Designing an antibody Fv against a Bacteroidota DUF6970 protein

The binder covers a helical stretch of the target, the strands beside it and several neighbouring loops, a surface that mixes hydrophobic side chains with acidic and polar groups. The target is a DUF6970 domain-containing protein from Bacteroidota, and the sequence here may be just one domain of it.

Target: MKRYIILIIGLSIVYISSCQKLNIEKGTPKCITSLIKDFDNSQNCMDSVNVKKYSFQGKIVYVFNPGICGADMTSEVVDYNCNSLGFLGGISGNTIINCEDFSHAKFESVTWEKK

Starting Fv: VH: QVQLQQPGAELVKPGASVKLSCKASGYDIAVYFMNWVKQRPGQGLEWIGNIRAYSGDINYNERFKSKATLTVDTSSSTAYMQLSSLTSDDSAVYYCARSAIGVGGLAYWGQGTLVTVSA VL: EIVMTQAAPSVPVTPGESVSISCRSSKSVVDSDGVNWLYWFLQRPGQSPQLLIYRVSNRYSGVPDRFSGSGSGTAFTLRISRVEAEDVGVYYCLQGLEYPYTFGAGTKLELK

This is the structural model for those sequences.
């Protein structure tokens, strides 16, 4: 990104940068990458904000964790095609996604983590 | 920064059609449902329907199914709602709105387009 | 379709007071996974609606902590502590459990 140029007579300094490249795991579906970019921009919390990949009910799913800066936070579970499958946590402490306890899911990897 | 830009007003004649636009910036328009909401002057909010280009899903409130047609042009990052066979009952502000991941509701709203149907 | 009822069309309030706004649904807004699909919005005069509370009790980004939500199933409450002049407007509840999504008729918060 080009931010601005400060010119002094006889000298030009061009400074561009935002190197805000998201460190997203290779092979992540494009729609998930798009959601992660939007998620990163919408989260003010910097503590434990991430997206994790799981195998669940024979499919790859992604859990969007909003971090620990607030009370009663909820995580959204999204499939490979970016369909919402539901939410975990909150005041009720929900653990059920598509009629099955998400504790049965197999953790695969950290797709992205906010730093 | 997510923004949804709508024209301020449209003046149309009874019996005509109008195509309202909602230009999205700051995100990939295809991956979220775009919702449309009607508000008659001095009255409440009424959900019209939504569309998501990535999946091809379109959902209509039955009350608007013969009135509204929802489309998305991903190349221009613009969602459209066409309203047909306009009557005075269609005079209202029409909003577009998008959910947010982890939230699910209608987190981002356009400024609305005032449609006035007048002879 | 789920009917959302806000029994009070308006509530007069003095700045600094606390107020509660009620919303009831004609059937449970809880999905099969236990999630309550209930949202609160504020529409200030001349503005678009803005999201305040999502899924009953979660404050949306930038919403002051004097706003809180509670309830479950079919009965929900938005509470505003220490009301400020900027809180004037119409408050709407919305169910997002099933199509068509439906709003309550709104409750107007007015300064005395």

All structures and outcomes come from computation, and none has been measured in an experiment. Numbering runs sequentially along each chain and follows no antibody scheme.

At the start, heavy-chain CDR-H1 lies along the target's helix from Cys31 to Asp38, and CDR-H2 meets the target's loop around Cys82. CDR-H3 reaches target Asp38, Phe39, Phe64 and Glu76, while the light chain covers target Phe87 and the loop from Ile96 to Cys99. Each candidate is made from the current lead, initially the starting Fv, and compared with it.

1. Heavy-chain Ser99→Pro, in CDR-H3, makes no appreciable difference to predicted binding. Neither serine nor proline holds a steady contact with the target, so there is little to lose directly. Elsewhere, heavy-chain Arg52 gains a hydrogen bond to the backbone of target Asn81, without evident benefit. The starting Fv remains the current lead.

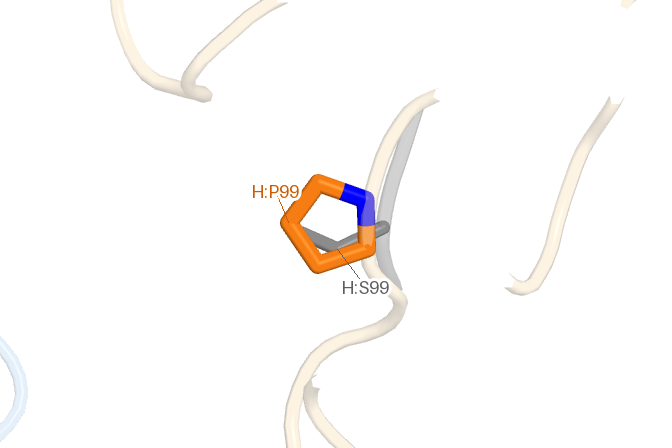
Heavy-chain Ser99→Pro, with the old side chain gray and the new one orange; target residues, blue in these close-ups, are too distant to appear here. Here and below, any dashes link polar atoms that lie close in one sampled model; only those that persist from model to model count as bonds in the text.

2. With heavy-chain Tyr32→Leu in CDR-H1 and Tyr54→Leu in CDR-H2, the candidate is expected to underperform the current lead. Tyr32 rests against target Leu35 and Asp38 and hydrogen-bonds to the latter; leucine, lacking a polar group, keeps only Leu35. At position 54, leucine retains target Cys31 but loses Asn81. The pose shifts, bringing new light-chain contacts with target Asn94 and Ser42, while heavy-chain Asp28 loses its bond to target Ser34 and light-chain Asp33 leaves target Ile96 and Ile97. The mutations cannot be judged separately, and neither is kept.

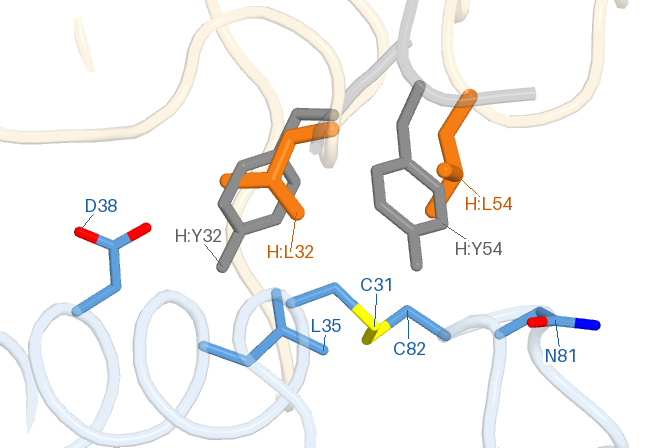
Heavy-chain Tyr32→Leu and Tyr54→Leu beside target Cys31, Leu35, Asp38, Asn81 and Cys82.

3. The predicted outcome for heavy-chain Tyr108→Lys, in CDR-H3, is a large loss. The tyrosine only grazes target Ser42, yet with lysine the model cannot place the binder reliably. So faint a contact does not explain the result, though the ring may help support the loop. Tyrosine stays.

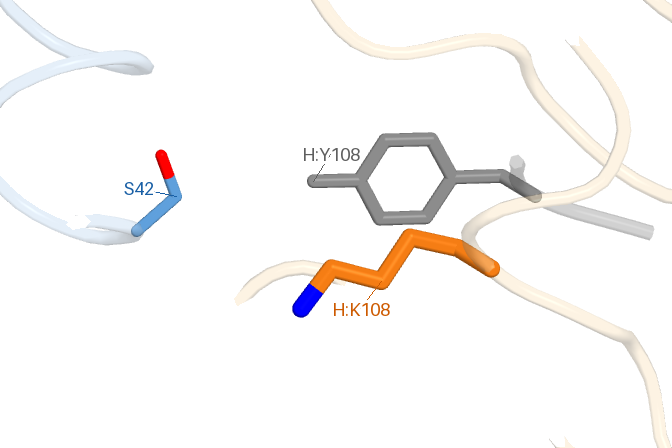
Heavy-chain Tyr108→Lys near target Ser42.

4. From what the model says, heavy-chain Ala100→Lys in CDR-H3, together with light-chain Ser57→Ala in CDR-L2, likely enhances binding. Ala100 has no lasting target contact, whereas lysine brushes target Ser42 and Glu76. Light-chain position 57 skims target Ile91 both before and after. A positive charge near a glutamate is plausibly helpful, but no salt bridge appears, and neither mutation can be credited alone. Both enter the current lead.

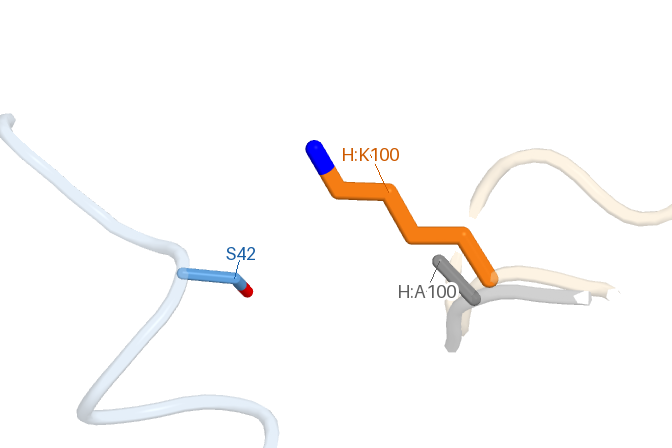
Heavy-chain Ala100→Lys near target Ser42.

5. Light-chain Asp33→Phe, in CDR-L1, brings a steep drop in predicted binding. The aspartate lies against target Ile96, Ile97 and Asn98 and hydrogen-bonds to the backbone of Asn98 and Cys99. With phenylalanine, no trustworthy complex emerges. The isoleucines make this loop look inviting to a hydrophobic ring, but its backbone probably needs a compact polar partner. The mutation is dropped.

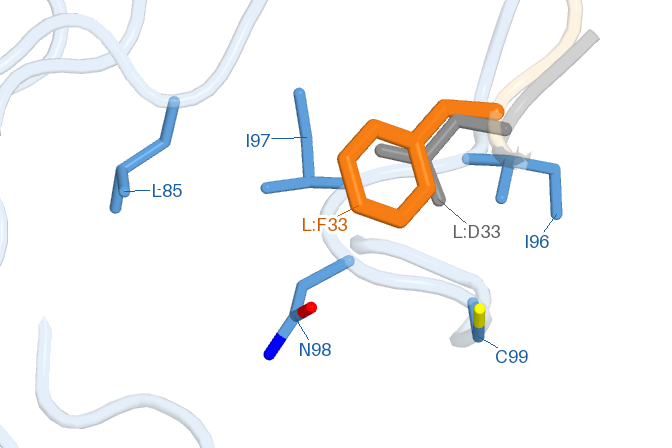
Light-chain Asp33→Phe among target Leu85, Ile96, Ile97, Asn98 and Cys99.

6. As long as it carries heavy-chain Gly102→Met, in CDR-H3, the binder is predicted to trail the current lead. Methionine preserves glycine's backbone hydrogen bond to target Glu76 and adds packing against target Phe39, Phe64, Pro66 and Glu76. Heavy-chain Arg52 and light-chain Val35 also gain contacts. However, heavy-chain Tyr27 and Asp28 lose their packing on target Asp38 and Ser34, and light-chain Asp33 loses target Ile96. The added bulk may unsettle both edges of the interface, so local gains can mislead. Glycine stays.

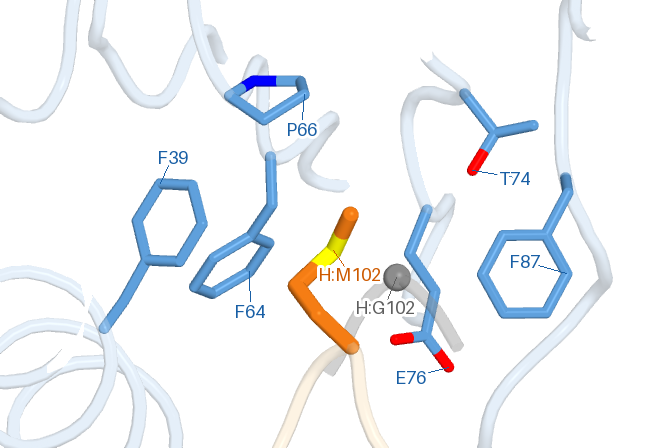
Heavy-chain Gly102→Met with target Phe39, Phe64, Pro66, Thr74, Glu76 and Phe87.

7. For heavy-chain Tyr27→Phe in CDR-H1 plus Arg98→Tyr in CDR-H3, the computed outcome is a heavy loss. Phe27 sits against target Asp38 just as tyrosine does. Tyr98, though, has no steady target contact, and the arginine's salt bridge to target Asp38 is gone. New packing between light-chain Ala57 and target Ile91 does not compensate. The missing charge pair is the likelier cause, although neither mutation is tested alone. Both are discarded.

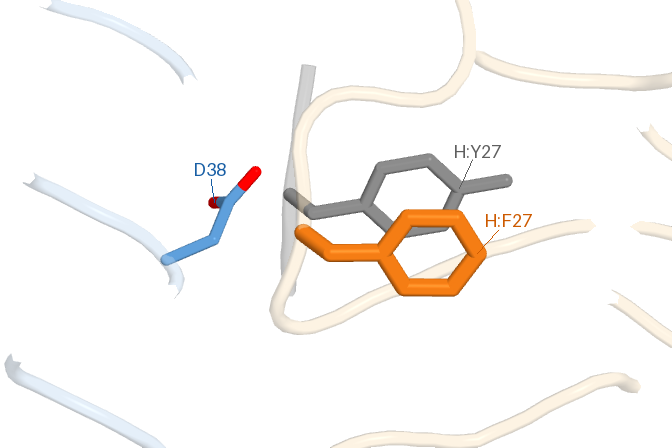
Heavy-chain Tyr27→Phe beside target Asp38.

8. According to the model, heavy-chain Arg52→Leu, in CDR-H2, likely weakens binding severely. Arginine hydrogen-bonds to target Asn83 and the backbone of target Cys82, while the leucine candidate finds no dependable binding position. Leucine is shorter and its side chain cannot donate hydrogen bonds, which presumably leaves this loop unanchored. Arginine is retained.

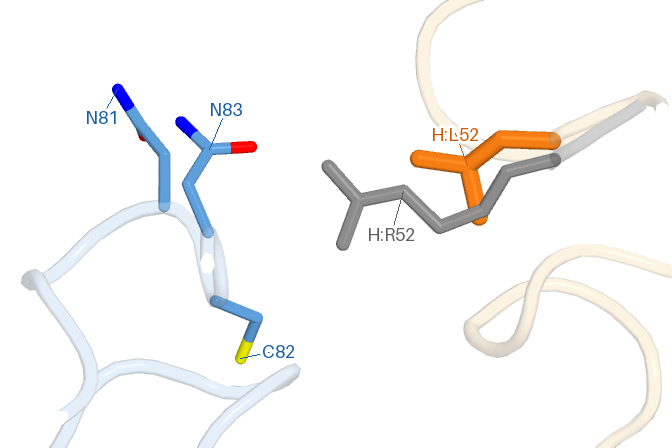
Heavy-chain Arg52→Leu, laid onto the current lead's pose, with target Asn81, Cys82 and Asn83.

9. Heavy-chain Gly26→Lys in CDR-H1 and Gly102→His in CDR-H3 together produce a large predicted loss. Gly26 lightly touches target Asp38 and Asn41, and Gly102 makes its backbone bond to target Glu76. Once both are replaced, the docking becomes uncertain. Crowding at position 102 would agree with the methionine result, but Lys26 could also be responsible. Both glycines stay.

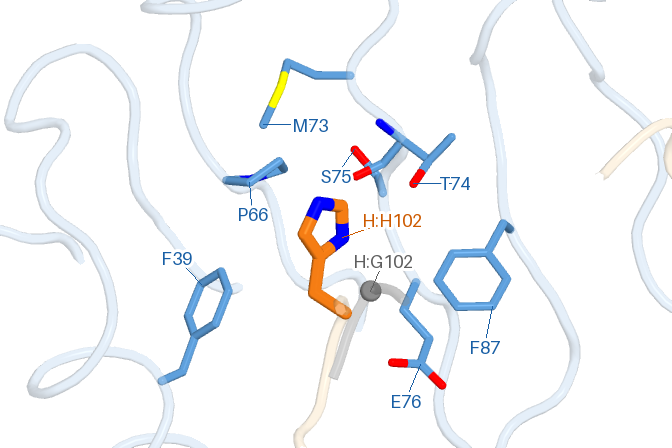
Heavy-chain Gly102→His near target Phe39, Pro66, Thr74, Glu76 and Phe87.

10. With heavy-chain Ile101→His, in CDR-H3, the binder is expected to fall far behind the current lead. Isoleucine nestles against target Phe39, Phe64 and Glu76, and histidine yields no convincing complex. A flat, polar ring probably fits the two phenylalanines less well than a branched hydrocarbon does. The mutation is not kept.

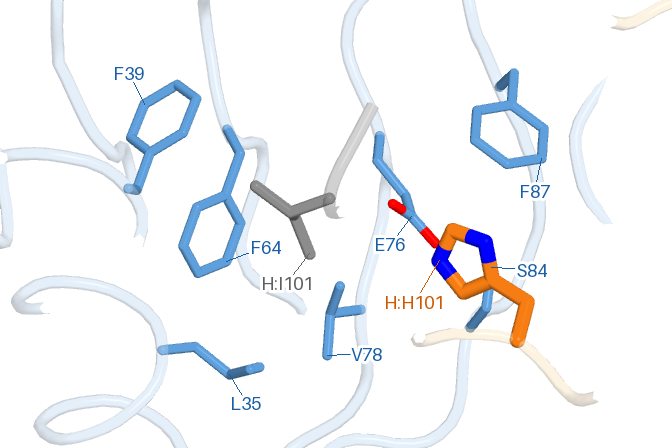
Heavy-chain Ile101→His, laid onto the current lead's pose, near target Leu35, Phe39, Phe64 and Glu76.

11. The modelled result of heavy-chain Val31→Met, in CDR-H1, is a major loss. Valine fits against target Cys31, Ser34 and Leu35 on the helix, but the methionine candidate cannot be docked with confidence. Both side chains are hydrophobic, so the difficulty is probably shape: there may be no room for the longer one. Valine stays.

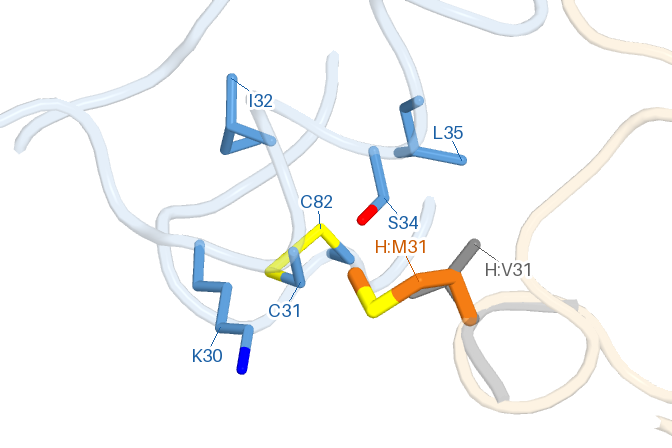
Heavy-chain Val31→Met, laid onto the current lead's pose, near target Cys31, Ser34, Leu35 and Cys82.

12. The model suggests that heavy-chain Ile101→Met in CDR-H3, combined with light-chain Tyr54→His in the framework, greatly diminishes binding. Ile101 contacts target Phe39, Phe64 and Glu76, while light-chain Tyr54 just reaches target Thr74. The candidate has no reliable pose. Methionine keeps the hydrophobicity but gives up the branching, which may matter, though either mutation could account for the loss. Neither is adopted.

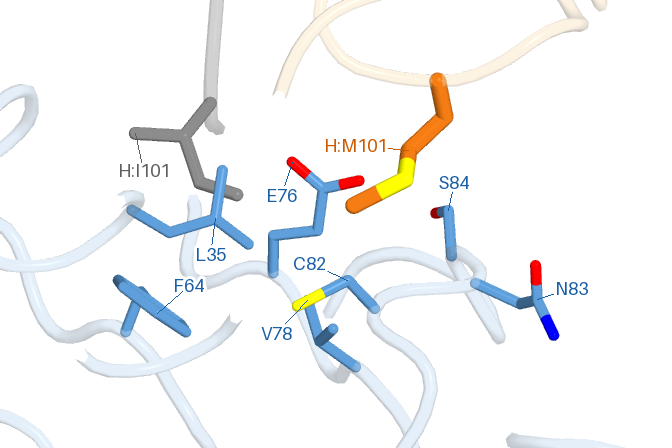
Heavy-chain Ile101→Met, laid onto the current lead's pose, near target Leu35, Phe64, Glu76 and Val78.

13. Light-chain Tyr54→Arg, this time a lone framework mutation, sharply reduces predicted binding. The tyrosine's marginal contact with target Thr74 hardly explains why the arginine candidate fails to settle on the target. The ring may instead brace nearby binder loops, a role that histidine could also have disturbed in the previous candidate. Tyrosine remains.

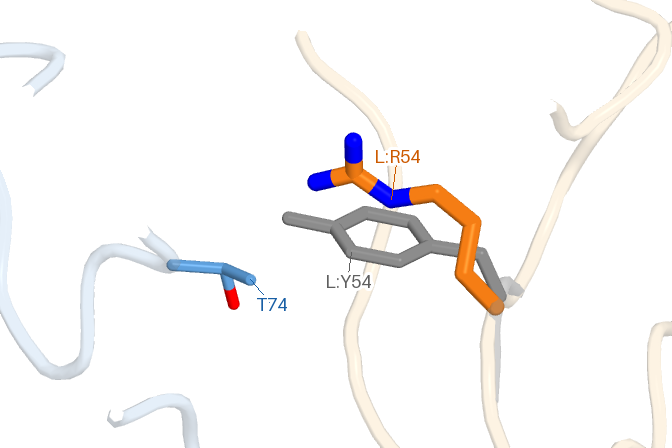
Light-chain Tyr54→Arg, laid onto the current lead's pose, near target Thr74.

14. Carrying heavy-chain Tyr32→Gln, in CDR-H1, the candidate is predicted to outbind the current lead. Glutamine keeps the hydrogen bond to target Asp38 while giving up the ring's packing on target Leu35 and Asp38. Heavy-chain Ile101 also stops pressing on target Glu76. The bond seems to matter more than the ring, consistent with the earlier leucine candidate, which lacked it. Why less packing should help is unclear from the contacts. This becomes the current lead.

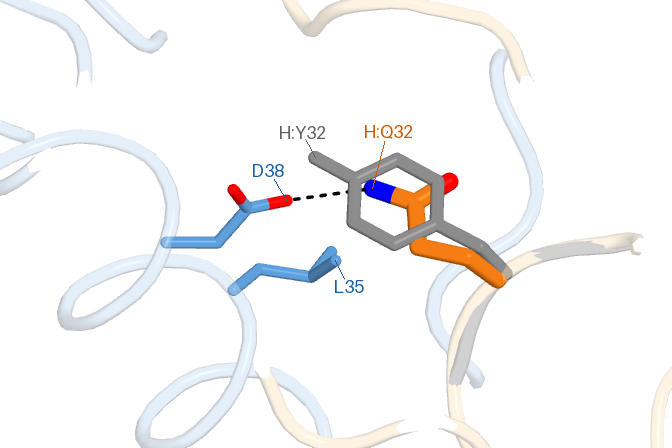
Heavy-chain Tyr32→Gln beside target Leu35 and Asp38.

15. The predicted outcome for heavy-chain Ser99→Pro, tried again in CDR-H3, is a gain. As before, neither residue steadily touches the target, so contacts offer no explanation. Proline restricts the backbone and might favor a useful loop shape now that heavy-chain Lys100 and Gln32 and light-chain Ala57 are present. A mutation that is neutral in one background can evidently score differently in another. It joins the current lead.

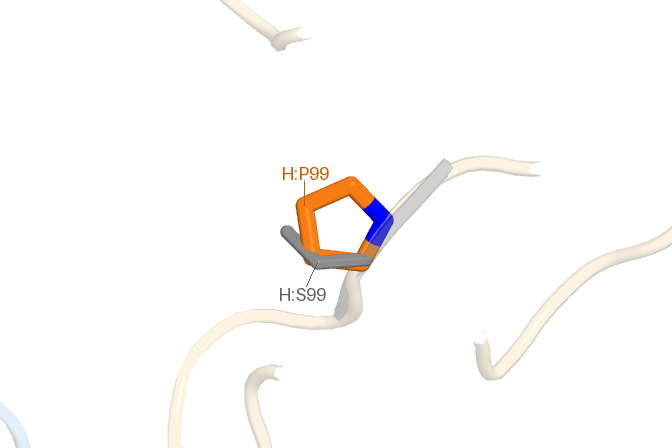
Heavy-chain Ser99→Pro, with no target residue near enough to be drawn.

16. By the model's account, heavy-chain Ile101→Gly, in CDR-H3, likely impairs binding badly. The isoleucine now lies against target Leu35, Asp38, Phe39 and Phe64, and without it no credible complex forms. Glycine presumably leaves this largely hydrophobic patch uncovered and loosens the loop. Together with the histidine result, this points to a need for well-fitted nonpolar bulk. Isoleucine stays.

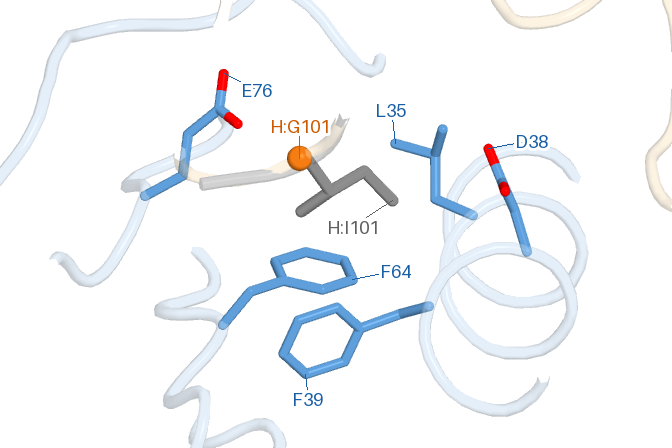
Heavy-chain Ile101→Gly, laid onto the current lead's pose, near target Leu35, Asp38, Phe39, Phe64 and Glu76.

The best design overall is candidate 15, carrying heavy-chain Tyr32→Gln, Ser99→Pro and Ala100→Lys and light-chain Ser57→Ala. Its predicted binding is far better than that of the starting Fv, and its interface is modelled with confidence.

Final Fv: VH: QVQLQQPGAELVKPGASVKLSCKASGYDIAVQFMNWVKQRPGQGLEWIGNIRAYSGDINYNERFKSKATLTVDTSSSTAYMQLSSLTSDDSAVYYCARPKIGVGGLAYWGQGTLVTVSA VL: EIVMTQAAPSVPVTPGESVSISCRSSKSVVDSDGVNWLYWFLQRPGQSPQLLIYRVANRYSGVPDRFSGSGSGTAFTLRISRVEAEDVGVYYCLQGLEYPYTFGAGTKLELK

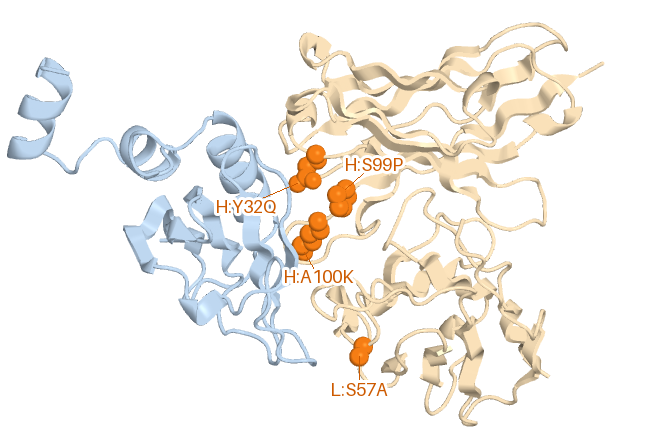
The whole final complex, with the target pale blue, the binder pale orange and the side chains that differ from the start as orange spheres.

The predictions favor a binder that meets target Asp38 with both a positive charge and a hydrogen-bond donor, supplied here by heavy-chain Arg98 and Gln32. They favor compact, branched hydrophobic residues nearby: heavy-chain Val31 against target Cys31, Ser34 and Leu35, and heavy-chain Ile101 against target Leu35, Phe39 and Phe64. The target's loops appear to want polar partners, with heavy-chain Arg52 at Cys82 and Asn83, and light-chain Asp33 at the backbone of Asn98 and Cys99. Heavy-chain Gly102 bonds to target Glu76 through its backbone and seems best left small. Light-chain Trp37 and Arg55 cover target Phe87, though neither is varied.

The predictions argue against trading those polar anchors for hydrophobic residues, enlarging heavy-chain positions 31 or 102, or replacing heavy-chain Ile101. They also discourage putting a basic residue in place of heavy-chain Tyr108 or light-chain Tyr54, however little those rings touch the target. The computed gains come from changes that preserve the anchoring bonds and adjust the residues around them.